Biochemist: A histidine among the arginines of a helix marks this site on a DUF4258 domain-containing protein from a Gammaproteobacteria bacterium. The binder is an antibody Fv.

Target: MRLTVHARRRMHQRKVTLREVLNVLRRGAFEEAPAPSLKPPGHWTARLADRTGVAVVIGFDPEGRPIVLDVVTVMRGR

Starting binder: VH: QVQLQQSGAELMKPGASVKISCKATGYTLAYYDMEWVKQRPGHGLEWIGEINHSRGIINYNEKFKGKATFTADTSSNTAYMQLSSLTSEDSAVYYCARENDKIDDLIDYWGQGTSVTVSS VL: DIKMTQSPSSMYASLGERVTITCKASQDIYKYLSWFQQKPGKSPKTLIYRASNLADGVPSRFSGSGSGQDYSLTISSLEYEDMGIYYCLQNDDTPYTFGSGTKLEIK

Structural biologist: Every structure and outcome here is computed, and none comes from an assay. Numbering is sequential along each chain. Binder residues carry HC or LC, for heavy or light chain, and all others are the target's.

Biochemist: What does LC K31->W do in CDR-L1?

Structural biologist: It is predicted to be beneficial, and this becomes the working design. Both side chains rest against target K39, and LC R50 gains a backbone hydrogen bond to that lysine. Tryptophan probably offers a broader surface without the opposing positive charge.

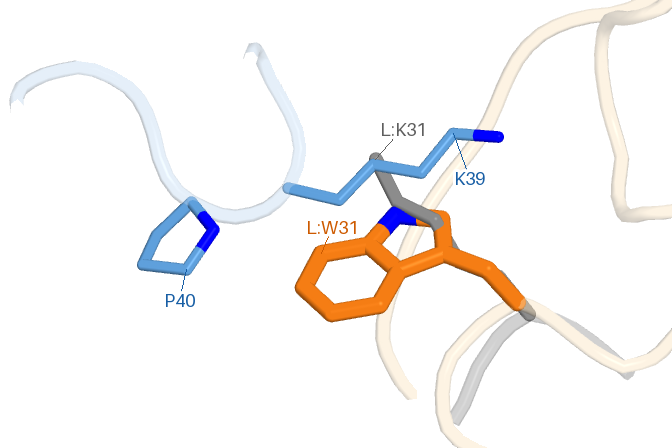
LC K31->W beside target K39 and P40, with the old side chain gray, the new one orange and target residues blue. Each close-up shows one of several predicted models, with close polar atoms joined by dashes; some don't hold up in repeat predictions, and the text doesn't count them.

Biochemist: And LC S52->D, in CDR-L2?

Structural biologist: The prediction is neutral, so serine stays. A hydrogen bond to K39 becomes a salt bridge, and HC E99 pairs with R14. The cost of pulling charges from water may cancel those gains.

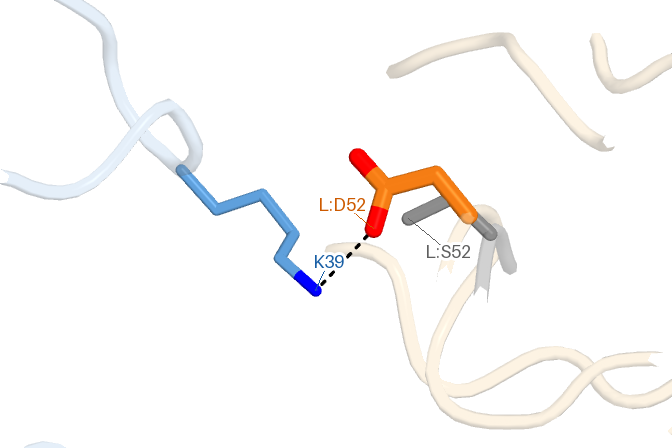
LC S52->D with target K39.

Biochemist: What about LC W31->L?

Structural biologist: That design is expected to be a weaker binder. Leucine hardly reaches K39, the LC R50 bond disappears, and salt bridges rearrange around CDR-H3. Removing the original charge seems insufficient without the large ring.

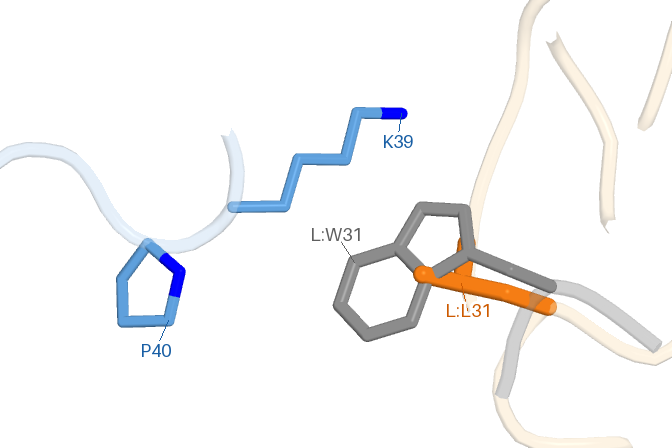
LC W31->L with target K39 and P40.

Biochemist: How does HC I57->N fare in CDR-H2?

Structural biologist: It is predicted to be harmful. Asparagine keeps isoleucine's contact with K15 and adds a hydrogen bond to the Q13 backbone, so the contacts don't explain the loss. A nonpolar group may simply suit the lysine's hydrocarbon stem better.

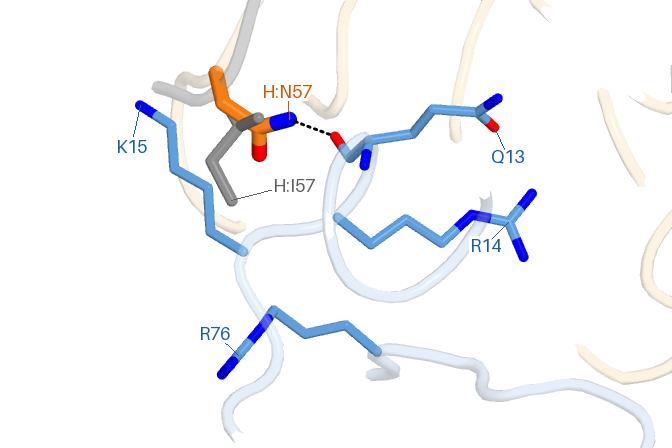
HC I57->N with target Q13, R14, K15 and R76.

Biochemist: What happens with LC Y32->V, in CDR-L1?

Structural biologist: It is predicted to be harmless, though tyrosine stays. Valine loses the hydrogen bond to H6, the site's histidine, but still sits against it, now joined by LC Y30. That bond appears dispensable.

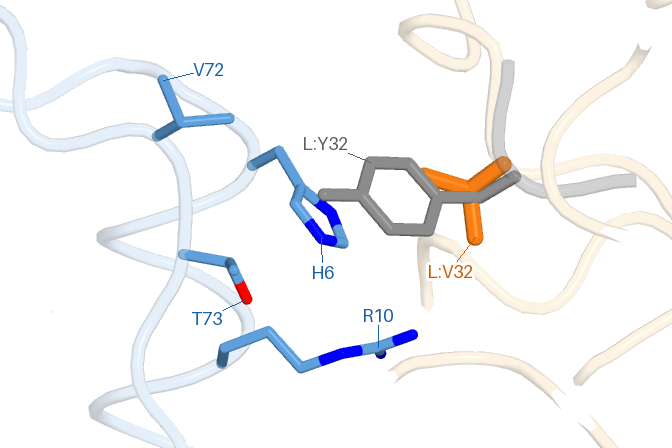
LC Y32->V with target H6, R10, V72 and T73.

Biochemist: And LC D93->P, in CDR-L3?

Structural biologist: By the model, this design is less likely to bind. Proline still touches R9 but cannot make aspartate's salt bridge. Next door, LC D92 loses its packing against R9 and its backbone bond to R10, so both charge and loop shape may matter.

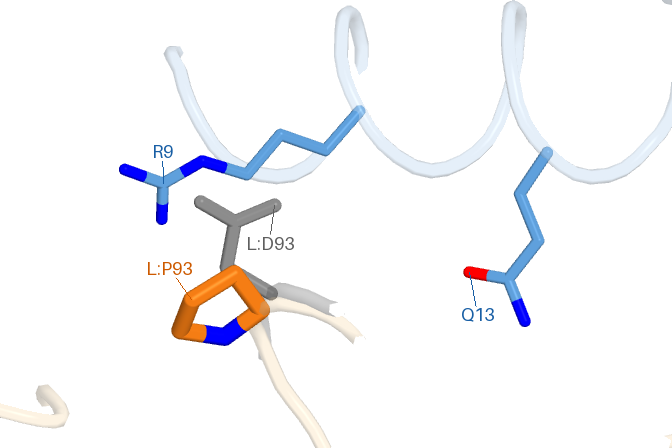
LC D93->P with target R9 and Q13.

Biochemist: What comes of HC N59->S, in CDR-H2?

Structural biologist: It is predicted to be neutral and isn't kept. The shorter serine gives up a hydrogen bond to the Q13 backbone, while HC E50 engages Q13 and R14, perhaps compensating.

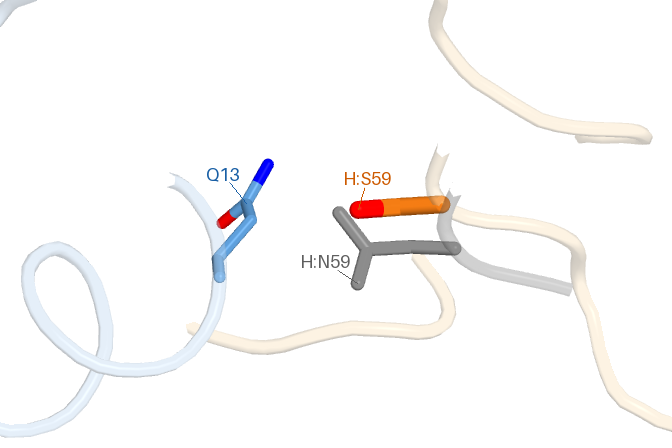
HC N59->S with target Q13.

Biochemist: How about LC Y32->G?

Structural biologist: A much weaker binder is expected. Without a side chain, the position loses its hydrogen bond and nearly all contact with H6. LC W31 and LC R50 also let go of K39, suggesting the gap unsettles the neighbourhood.

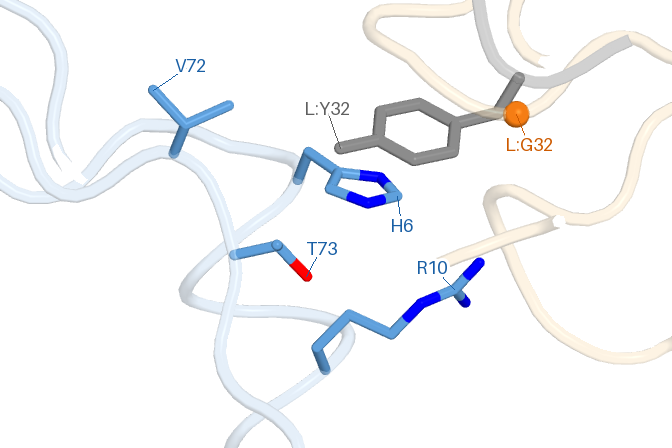
LC Y32->G with target H6, R10, V72 and T73.

Biochemist: And LC Y32->E?

Structural biologist: It is predicted to be strongly deleterious. Glutamate preserves both the packing and the hydrogen bond at H6 and adds a salt bridge to R10, but the binder shifts on the target. Accommodating a charge here may disturb the wider fit.

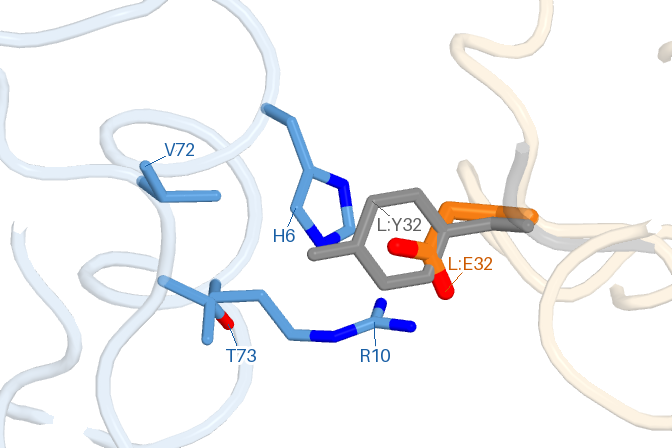
LC Y32->E with target H6, R10, V72 and T73.

Biochemist: What does LC S52->T do?

Structural biologist: It is predicted to be helpful, and joins LC W31 in the working design. Threonine keeps serine's hydrogen bond to K39 and also nestles against it, plausibly through its extra methyl group.

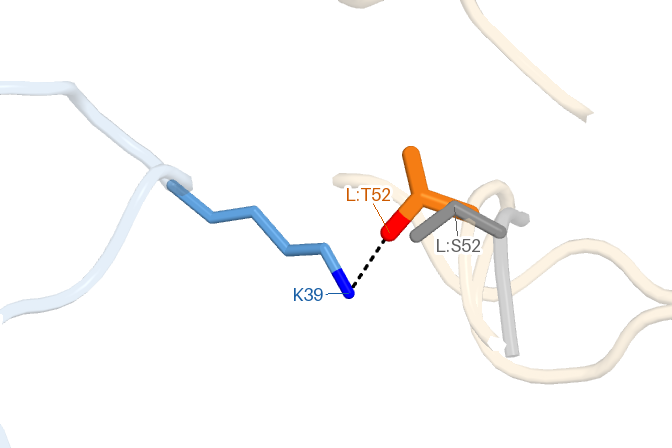
LC S52->T with target K39.

Biochemist: What about HC R55->H, in CDR-H2?

Structural biologist: This design is far less likely to bind, by the model. Arginine hydrogen-bonds to the backbone of target T52 and lies against R76 despite their like charges. Histidine still touches R76 but bonds to the G77 backbone instead. Arginine's reach apparently outweighs any repulsion.

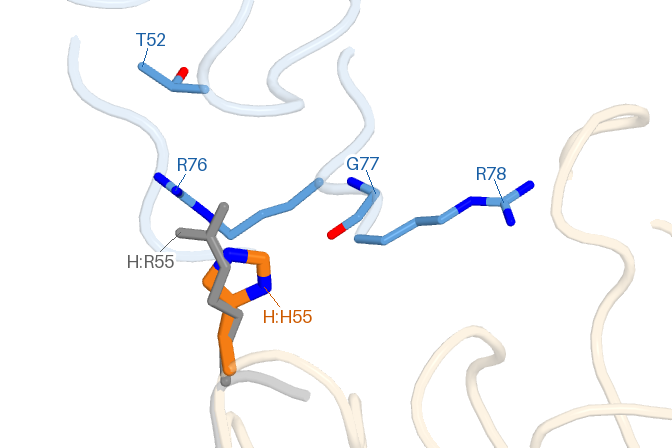
HC R55->H with target T52, R76, G77 and R78.

Biochemist: How does HC Y31->F fare in CDR-H1?

Structural biologist: The prediction is neutral, leaving the working design unchanged. Tyrosine leans on R78, the target's terminal residue, while phenylalanine only grazes it. That contact seems to contribute little.

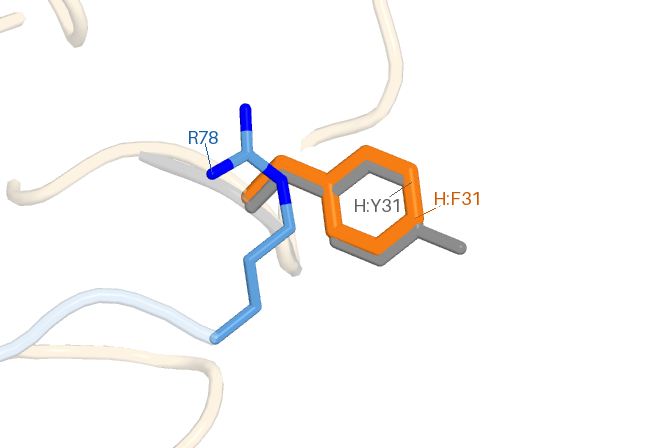
HC Y31->F with target R78.

Biochemist: And HC Y31->D?

Structural biologist: It is predicted to be harmless too, and isn't kept. Aspartate largely loses touch with R78 and forms no salt bridge, despite its complementary charge.

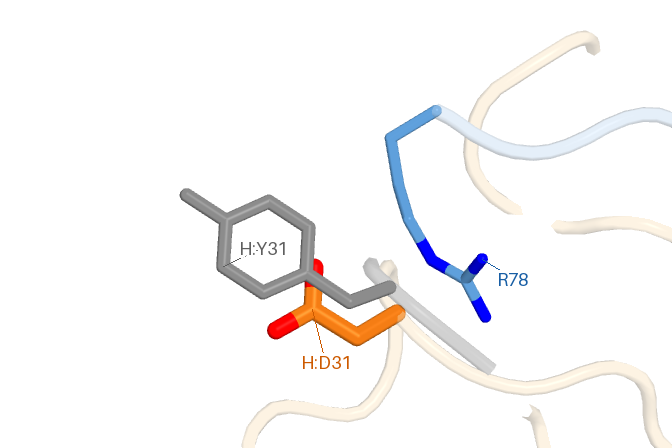
HC Y31->D with target R78.

Biochemist: What happens with LC D92->Q, in CDR-L3?

Structural biologist: It is predicted to be very harmful. Aspartate hydrogen-bonds to H6, packs and forms a salt bridge with R9, and makes backbone bonds to R10 and Q13. Glutamine holds only H6, and LC Y32 loses its own bond there. The short acid likely anchors this network, and new HC contacts don't make up for it.

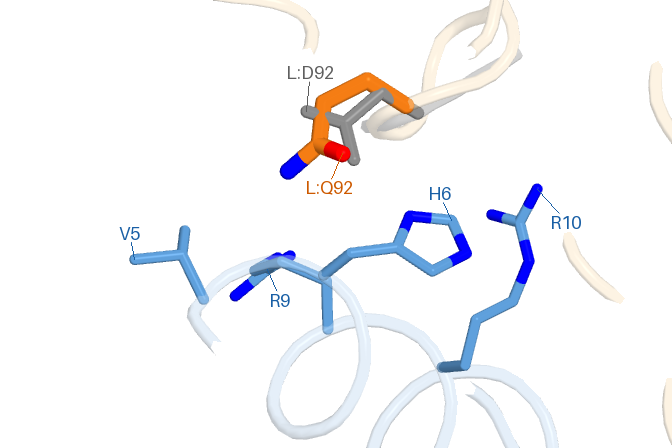
LC D92->Q with target V5, H6, R9 and R10.

Biochemist: How about LC Y32->D?

Structural biologist: It is expected to be a far weaker binder. The model cannot place it reliably, so what replaces tyrosine's contacts with H6 is unknown. Taken with valine, glycine and glutamate, it suggests this position needs nonpolar bulk.

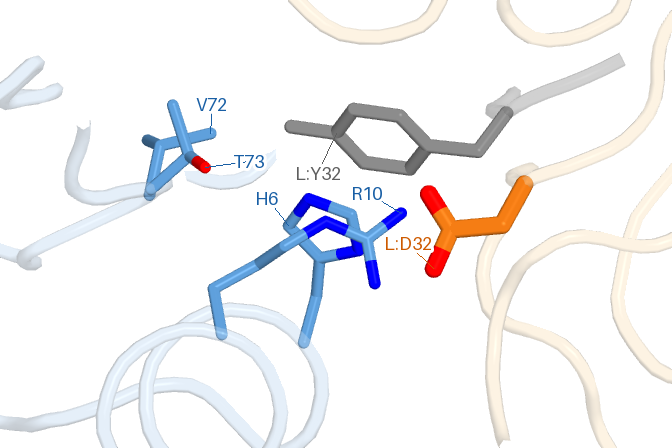
LC Y32->D with target H6, R10, V72 and T73.

Biochemist: Which design comes out best overall?

Structural biologist: The one carrying LC K31->W and LC S52->T. It is expected to be a stronger binder than the start, with moderate confidence in the predicted interface. Both new side chains meet K39, and the tryptophan also rests on P40.

Final binder: VH: QVQLQQSGAELMKPGASVKISCKATGYTLAYYDMEWVKQRPGHGLEWIGEINHSRGIINYNEKFKGKATFTADTSSNTAYMQLSSLTSEDSAVYYCARENDKIDDLIDYWGQGTSVTVSS VL: DIKMTQSPSSMYASLGERVTITCKASQDIYWYLSWFQQKPGKSPKTLIYRATNLADGVPSRFSGSGSGQDYSLTISSLEYEDMGIYYCLQNDDTPYTFGSGTKLEIK

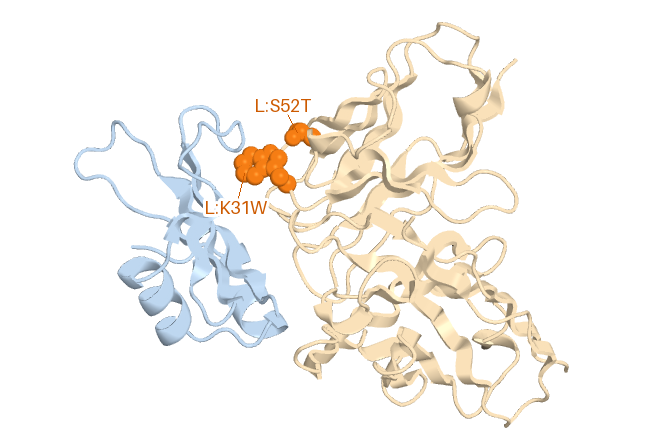
The final complex, with the target pale blue, the binder pale orange, and LC K31->W and LC S52->T as orange spheres.

Biochemist: So what does this target want from a binder?

Structural biologist: The predictions favor precisely placed acids along its basic helix, especially LC D92 and also LC D93 at R9. HC D104 and HC D105 pair with R14 and R10, though no mutation tests them. Against H6, the model prefers nonpolar bulk, either LC Y32 or valine. At the K39 loop, it favors the large aromatic LC W31 and the small LC T52, which both packs and hydrogen-bonds. It also favors the long HC R55 and the nonpolar HC I57, while HC Y31 and HC N59 tolerate the replacements tried.

The predictions argue against glycine or acids in place of LC Y32, proline in place of LC D93, and trading LC D92 for glutamine. Even on so positive a surface, an extra salt bridge or hydrogen bond does not by itself improve predicted binding.